Biochemist: Which surface of the target does this minibinder cover? The target is a DUF3997 domain-containing protein from Bacillus carboniphilus.

Target sequence: MKKLLMILTIPIFLTGCAGLGDYQADLGENYQIFRSSADNVKITYNNDTENNSSYQNVIPEKVIAVNYNENCIIAKQVGMKRNEENPNSEYEVPDETDQNHWIVEKSTTAAIGPLNEEEYNLKLDELNLDLELKSVESFR

Starting binder: MEIIERPGFLPEIRLDVEGELDEAEEFFARLREAARRNFPVGQPLQLTVTFYLPKYGRFVTVTKFVTVQPPQ

In silico complex, binder last:
Amino acid sequence: MKKLLMILTIPIFLTGCAGLGDYQADLGENYQIFRSSADNVKITYNNDTENNSSYQNVIPEKVIAVNYNENCIIAKQVGMKRNEENPNSEYEVPDETDQNHWIVEKSTTAAIGPLNEEEYNLKLDELNLDLELKSVESFR
Amino acid sequence: MEIIERPGFLPEIRLDVEGELDEAEEFFARLREAARRNFPVGQPLQLTVTFYLPKYGRFVTVTKFVTVQPPQ
């Protein structure tokens, strides 16, 4: 990897704590919370192979709450929308009216979402999950 | 059914369906077969089924990360 490219990619992933609040926290079974900016908080999966290690997006930004156990991850995620104050901006902003839930079964790598509150609670009951969401920042 | 390949991402096979979430394994079986036809054994992939749920009038996705398996 070229030094410039490695500097841009490696500091984002490996030195996330060096940024303004950037971090990565393990959720087990190669899943993690990945924060690269205040509004770019997502759940990723590290698909580790012999030849490379690459992170795949599982739950999109903006994740605001999460919890996990040995078998599952639960999350609450706020959707993103076009920046109406600056329509030419390539950067999206949180849409507080678009609140979603996600559930991951780690053993099958199955991720289901976006779910509304009713769908989410039904799925929790189906899975017999006794987990409560915690602020994503509590895992920092 | 759509195969999507982007630099820096795993290849993805997507299928859009109308149905119930409890039917997901039937659709993933179709995606695994498509994976065997289109990718070598050992290739990591992302498989995605997007459900239109007529009861709720909205879409929900189920995604799995798999490795192409040899024929059984």

Structural biologist: Mainly an exposed strand edge. The binder's fourth strand pairs with target Thr109 to Gly113, reaching toward target Tyr45, Gln56 and Val58 at one end, and Pro114 and helical Glu119 at the other. Nothing here is measured in a lab; structures and outcomes alike are computed.

Biochemist: Does the R58S variant outperform the starting design at binding?

Structural biologist: No, it is predicted to underperform badly. Binder Arg58, on the fourth strand, forms a salt bridge with target Glu119 and hydrogen bonds to the backbone of target Pro114. Serine is short and uncharged, which probably explains why no reliable complex emerges.

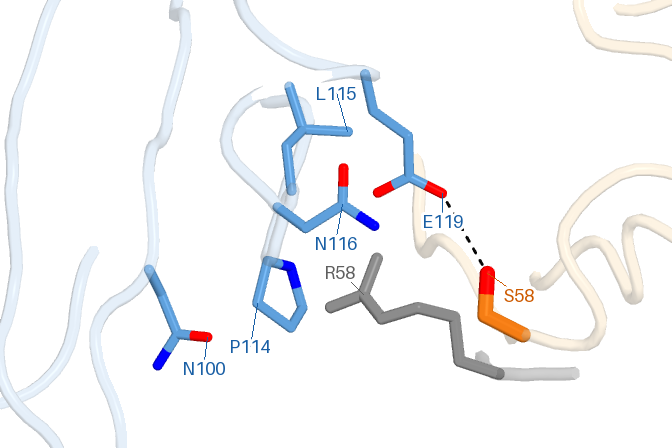
R58S near target Pro114 and Glu119, with the old side chain gray, the new one orange and target residues blue. These views use one predicted model apiece and draw its polar contacts as dashes; a bond that most other predictions lack is treated as absent in the text.

Biochemist: Does P44Y compromise or help recognition of the target?

Structural biologist: Predicted recognition is compromised, and the binder's placement becomes uncertain. Its Pro44, on the third strand, only grazes target Asn47. Tyrosine may crowd that spot or alter the backbone shape that proline sets.

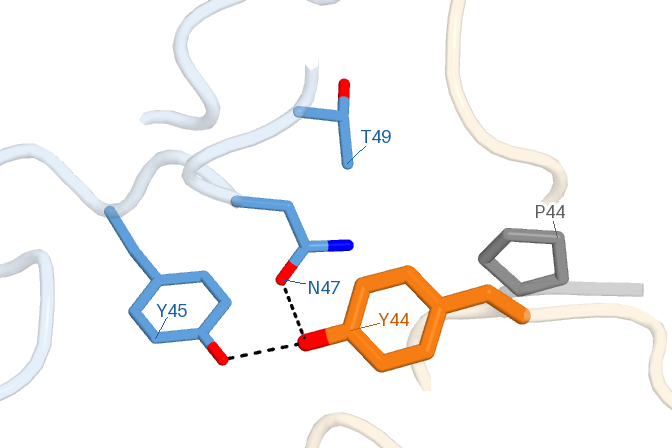
P44Y beside target Tyr45, Asn47 and Thr49.

Biochemist: Is F9L worth making?

Structural biologist: Probably, yes. A gain in binding is predicted, so this becomes the running best. Phenylalanine and leucine both just brush target Gln56 from a binder loop, so the contacts don't explain the gain.

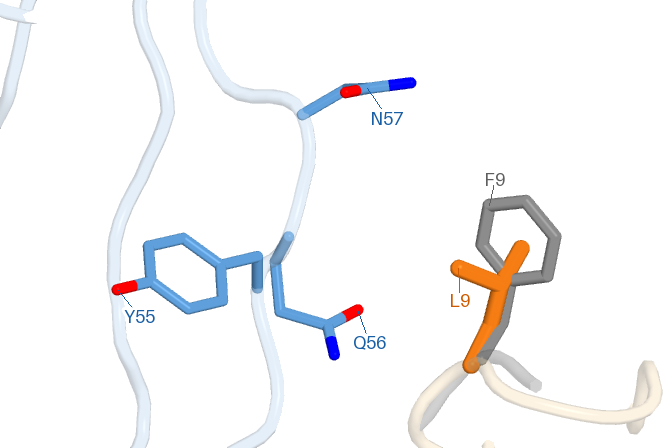
F9L near target Tyr55, Gln56 and Asn57.

Biochemist: How does R58W with F65M look for binding?

Structural biologist: Very poor; predicted binding deteriorates sharply, with no dependable docking. Tryptophan cannot replace the salt bridge to target Glu119. Methionine removes the ring of binder Phe65, which nestles against target Tyr45, Gln56, Val58 and Thr109. Either change could be responsible.

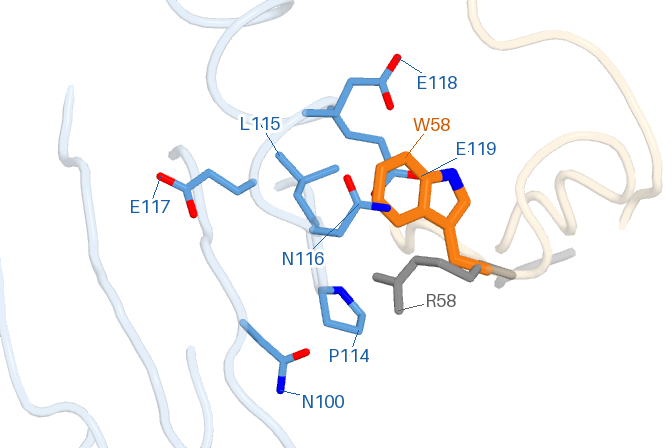
R58W overlaid on the earlier pose, near target Pro114, Asn116 and Glu119.

Biochemist: Would the L10I variant be preferred over the running best for engaging the target?

Structural biologist: No, the running best binds better in the prediction. Binder Leu10, in a loop, rests against target Asn47 and Gln56 and makes a backbone hydrogen bond to the latter. Isoleucine keeps only the packing against Gln56. Branching closer to the backbone may fit this loop less well.

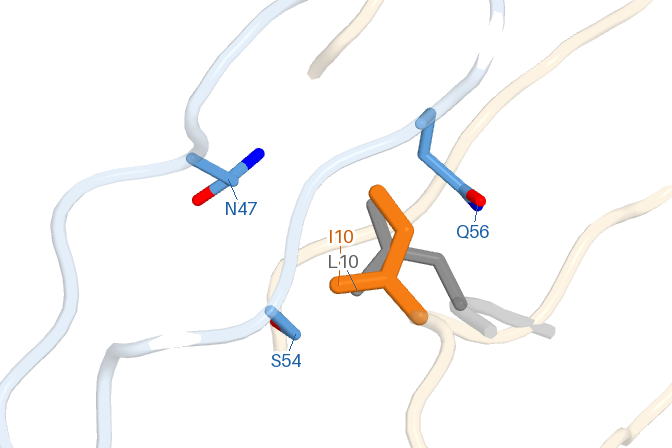
L10I beside target Asn47, Ser54 and Gln56.

Biochemist: Does the variant with R58Y and V62A bind less or more avidly than the running best?

Structural biologist: Far less avidly, by prediction, and its position is unresolved. Tyrosine offers no positive charge to target Glu119, while alanine trims binder Val62, which lies against target Ile112. Both are plausible losses, but their shares are unknown.

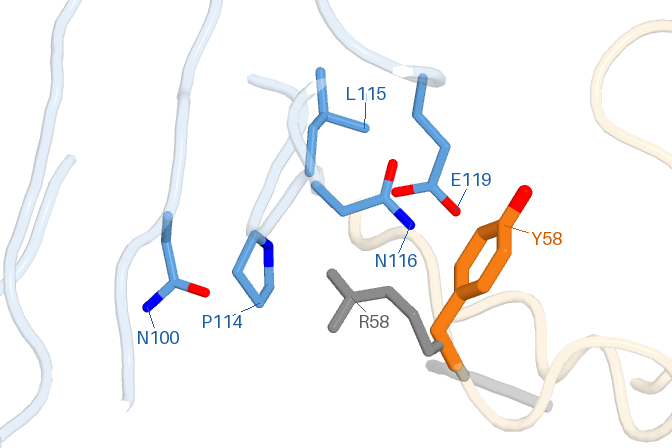
R58Y overlaid on the earlier pose, near target Pro114, Asn116 and Glu119.

Biochemist: Does T63N with K64R outperform the running best?

Structural biologist: No, it is predicted to underperform. On the binder's pairing strand, Asn63 keeps threonine's backbone hydrogen bond with target Ala111, and Arg64 adds target Thr109 to lysine's contact with Ala110. However, binder Thr61 loses a hydrogen bond to the backbone of target Gly113. Asparagine favors strands less than threonine does and might loosen the pairing, though neither mutation is isolated.

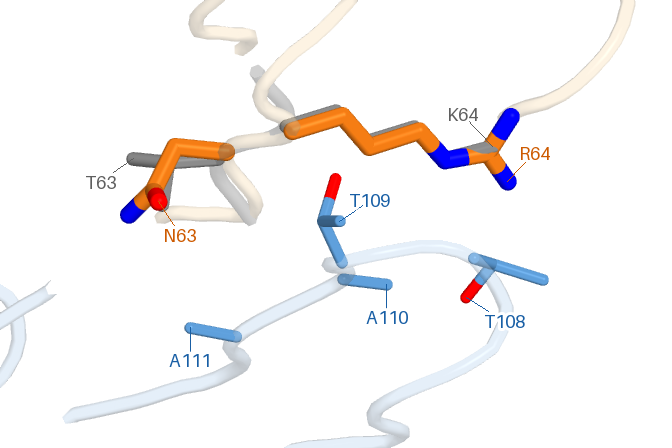
T63N and K64R along target Thr108 to Ala111.

Biochemist: Do L9F and L45V together compromise or help recognition?

Structural biologist: Recognition is predicted to suffer, and no trustworthy arrangement appears. L9F undoes the earlier favorable mutation beside target Gln56, making it a suspect. Binder Leu45, on the third strand, has no lasting target contact, though an indirect effect is possible.

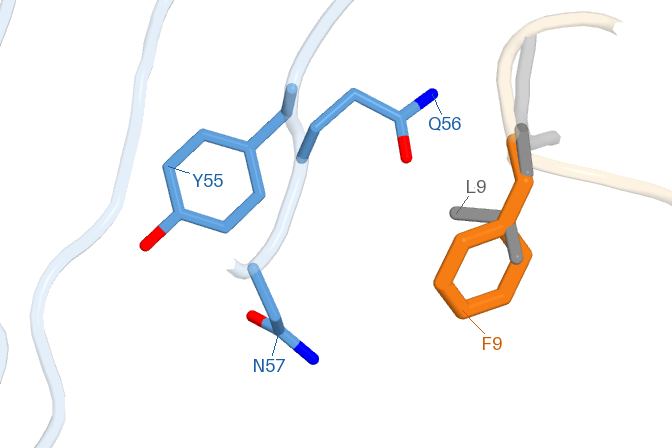
L9F near target Tyr55, Gln56 and Asn57.

Biochemist: Are V60F and T63W worth making together?

Structural biologist: Probably not; binding is predicted to fall steeply. Binder Val60 fits against target Ile112, Gly113 and Leu115, while binder Thr63 pairs with target Ala111 through the backbone. The variant has no credible docked structure, perhaps because large rings keep the strands apart.

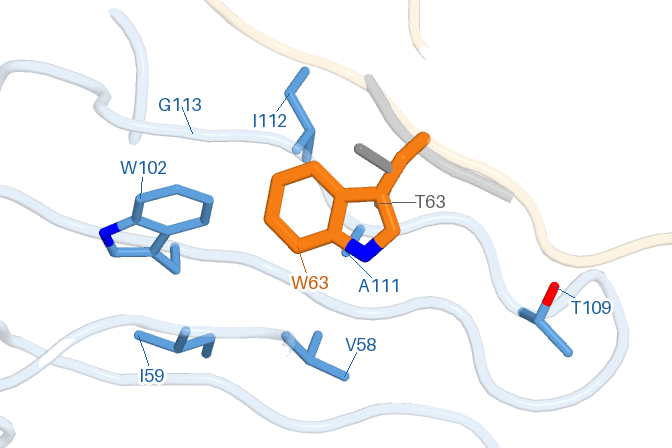
T63W overlaid on the earlier pose, near target Val58, Trp102 and Ala111.

Biochemist: How does L53Q with Y56T look for binding?

Structural biologist: Very promising: predicted binding improves greatly, making this the running best. Binder Tyr56, in a loop, leans on target Glu118 and Glu119, whereas threonine only skims Glu119. Binder Gln53, on the third strand, touches Glu119 lightly, as leucine does.

Binder Arg58 gains contact with target Asn116 but loses its bond to Pro114. Binder Val60 slips off target Ile112, and binder Thr61 loses a bond to target Gly113. Polar residues with less bulk may suit this acidic patch, but the contacts don't account for so large a gain, and neither mutation can claim it alone.

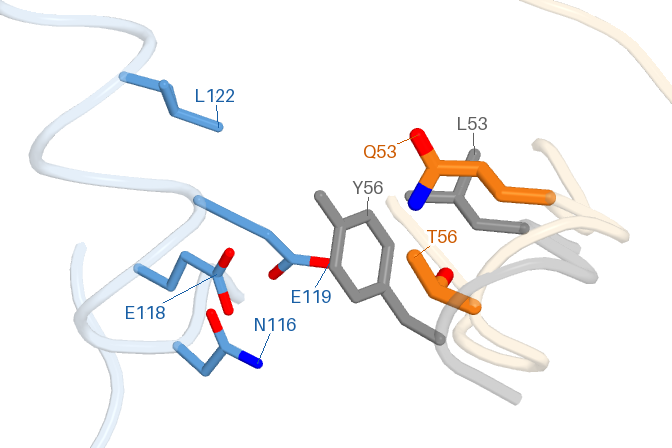
L53Q and Y56T near target Asn116, Glu118 and Glu119.

Biochemist: Would G19E with F59R be preferred over the running best?

Structural biologist: Yes, it is predicted to bind better, and both mutations carry forward. Binder loop position 19 makes no persistent target contact with either residue, and position 59, on the pairing strand, only brushes target Pro114 before and after. Binder Arg58 and Thr61 regain their hydrogen bonds to the backbones of target Pro114 and Gly113, so the benefit may be indirect.

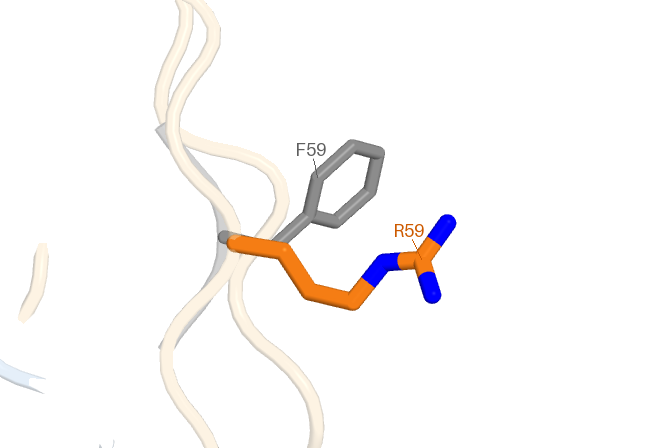
F59R, with no target residue close enough to be drawn.

Biochemist: Does L45V alone bind less or more avidly than the running best?

Structural biologist: About equally avidly, by prediction, so the running best stays. Neither side chain steadily contacts the target. Binder Pro44 settles against target Asn47, while binder Gln53 loses a hydrogen bond it makes to target Glu119 in the running best, and binder Thr61 loses one to target Gly113. This neutral result points toward L9F in the earlier pair, although the background differs.

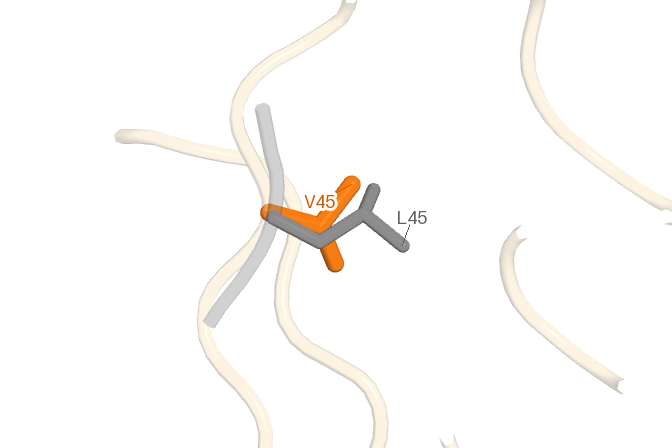
L45V, with no target residue near enough to be drawn.

Biochemist: Does L10E with K64I outperform the running best?

Structural biologist: No, it is predicted to underperform severely, without a convincing complex. Glutamate puts a charge where binder Leu10 lies against target Gln56. Isoleucine replaces binder Lys64, whose long, flexible chain meets target Ala110. Either could disrupt the fit.

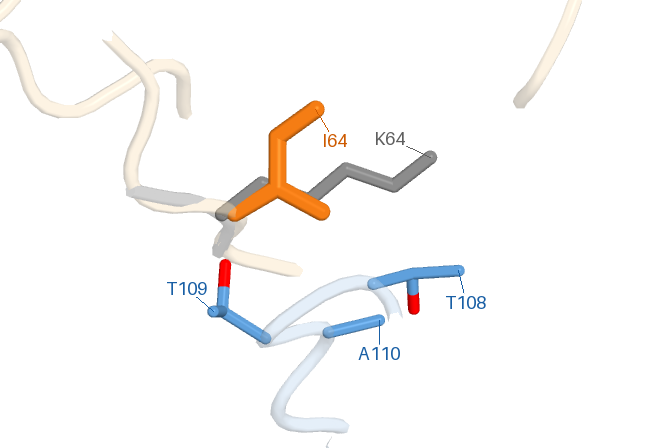
K64I overlaid on the earlier pose, beside target Thr108, Thr109 and Ala110.

Biochemist: Does R58N compromise or help recognition?

Structural biologist: Predicted recognition is heavily compromised, leaving the binding mode undefined. Binder Arg58 now engages target Pro114, Asn116 and Glu119. Asparagine can donate hydrogen bonds, but like serine it lacks the reach and charge that this site seems to need.

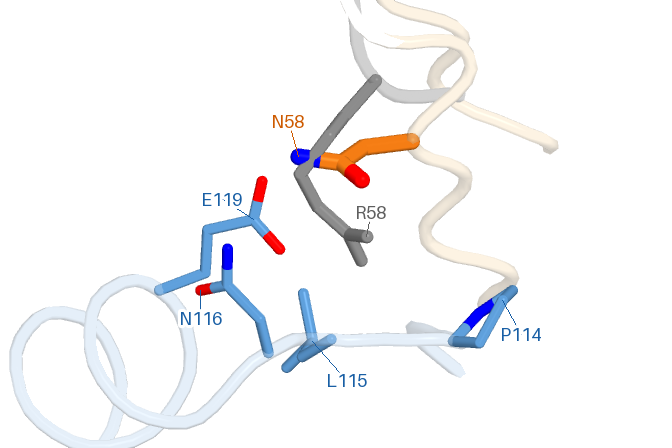
R58N overlaid on the earlier pose, near target Pro114, Asn116 and Glu119.

Biochemist: Is P44I with V62A worth making?

Structural biologist: Probably not; a large fall in binding is predicted, with no clear placement. The binder loses its proline near target Asn47, and alanine offers less hydrophobic surface to target Ile112 than valine does. Both positions appear in earlier unfavorable variants, but V62A never appears alone, so its own cost is uncertain.

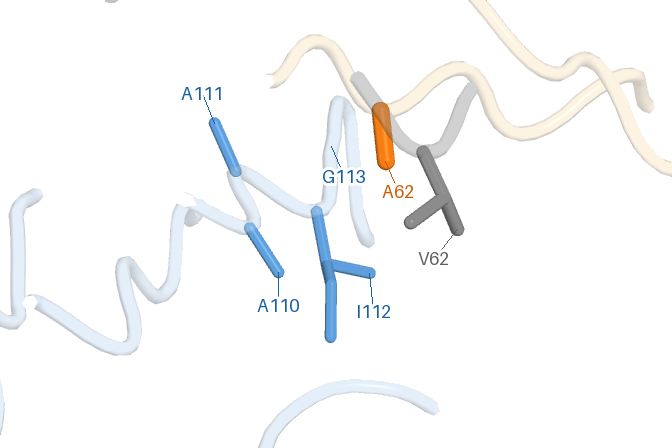
V62A overlaid on the earlier pose, along target Ala110 to Gly113.

Biochemist: How does F65S look for binding?

Structural biologist: Very poor; modelled binding deteriorates drastically, and the binder finds no reliable seat. Serine could in principle keep the backbone hydrogen bond to target Thr109, but it cannot cover target Tyr45, Gln56 and Val58 as the ring does. This single mutation suggests that the side chain anchors that end of the strand.

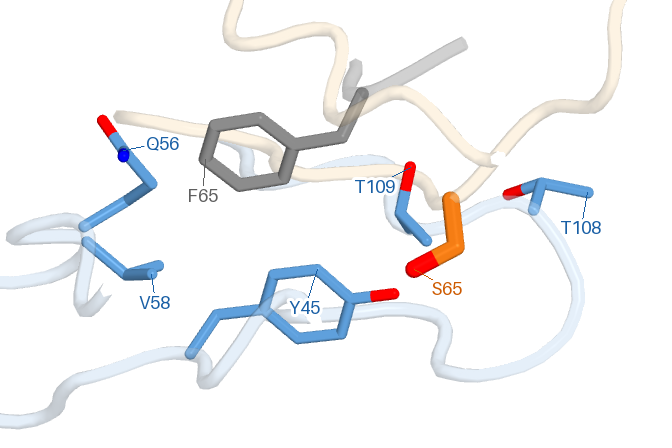
F65S overlaid on the earlier pose, among target Tyr45, Gln56, Val58 and Thr109.

Biochemist: Would Q53E with R58K be preferred over the running best?

Structural biologist: No, the running best is predicted to bind far better, and the variant's docking is doubtful. Binder Gln53 hydrogen bonds to target Glu119, which glutamate would tend to repel. Lysine keeps the charge at binder position 58 but lacks arginine's broad guanidinium group. Both changes could contribute.

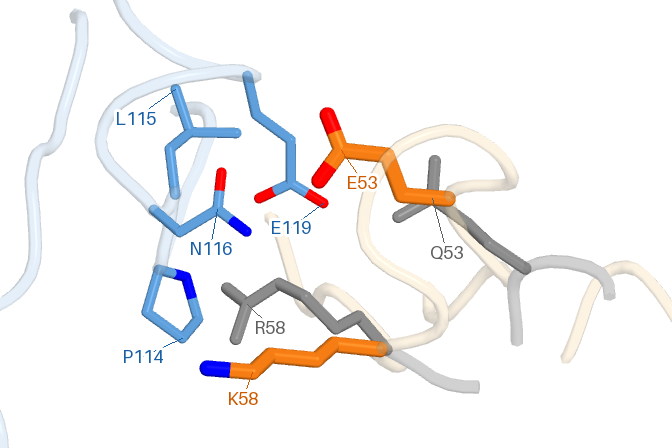
Q53E and R58K overlaid on the earlier pose, near target Pro114, Asn116 and Glu119.

Biochemist: Does P54K with R58K bind less or more avidly than the running best?

Structural biologist: Much less avidly, in the prediction, again without a dependable structure. Binder Pro54 has no consistent target contact but may shape its loop. With R58K common to both pairs, lysine may be unable to span target Glu119 and the Pro114 backbone as arginine does, though it is never tested alone.

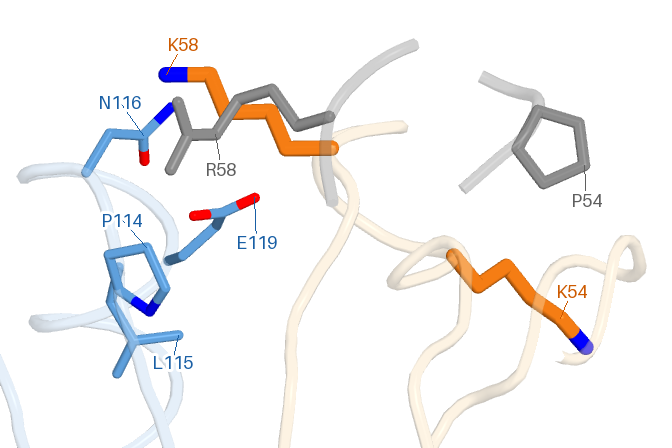
P54K and R58K overlaid on the earlier pose, near target Pro114, Asn116 and Glu119.

Biochemist: Which design is best overall?

Structural biologist: The one carrying F9L, G19E, L53Q, Y56T and F59R. It is predicted to bind far better than the start, with a confidently modelled interface.

Its sequence is: MEIIERPGLLPEIRLDVEEELDEAEEFFARLREAARRNFPVGQPLQLTVTFYQPKTGRRVTVTKFVTVQPPQ

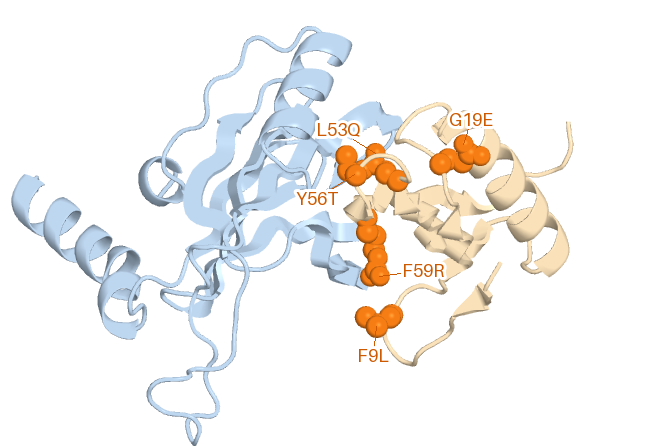
The final complex, with the target pale blue, the binder pale orange and side chains that differ from the start as orange spheres.

Biochemist: So what does this target want from a binder?

Structural biologist: The predictions favor a strand that pairs with its exposed edge, with binder Thr61, Thr63 and Phe65 bonding through their backbones to target Gly113, Ala111 and Thr109. One end wants arginine at binder position 58, for target Glu119 and Pro114. The other wants a large hydrophobic side chain, here binder Phe65, against target Tyr45, Gln56 and Val58. Between them, the favored design keeps compact binder Val60 and Val62 against target Leu115 and Ile112, and binder Lys64 against target Ala110.

Around that strand, the predictions favor leucine at binder positions 9 and 10, proline at 44, and the neutral polar pair Gln53 and Thr56 near target Glu119. They argue against replacing binder Arg58 or shrinking Phe65. More tentatively, since the evidence comes from paired mutations, they also argue against bulky rings at binder positions 60 and 63, alanine at 62, and negative charge at 10 or 53.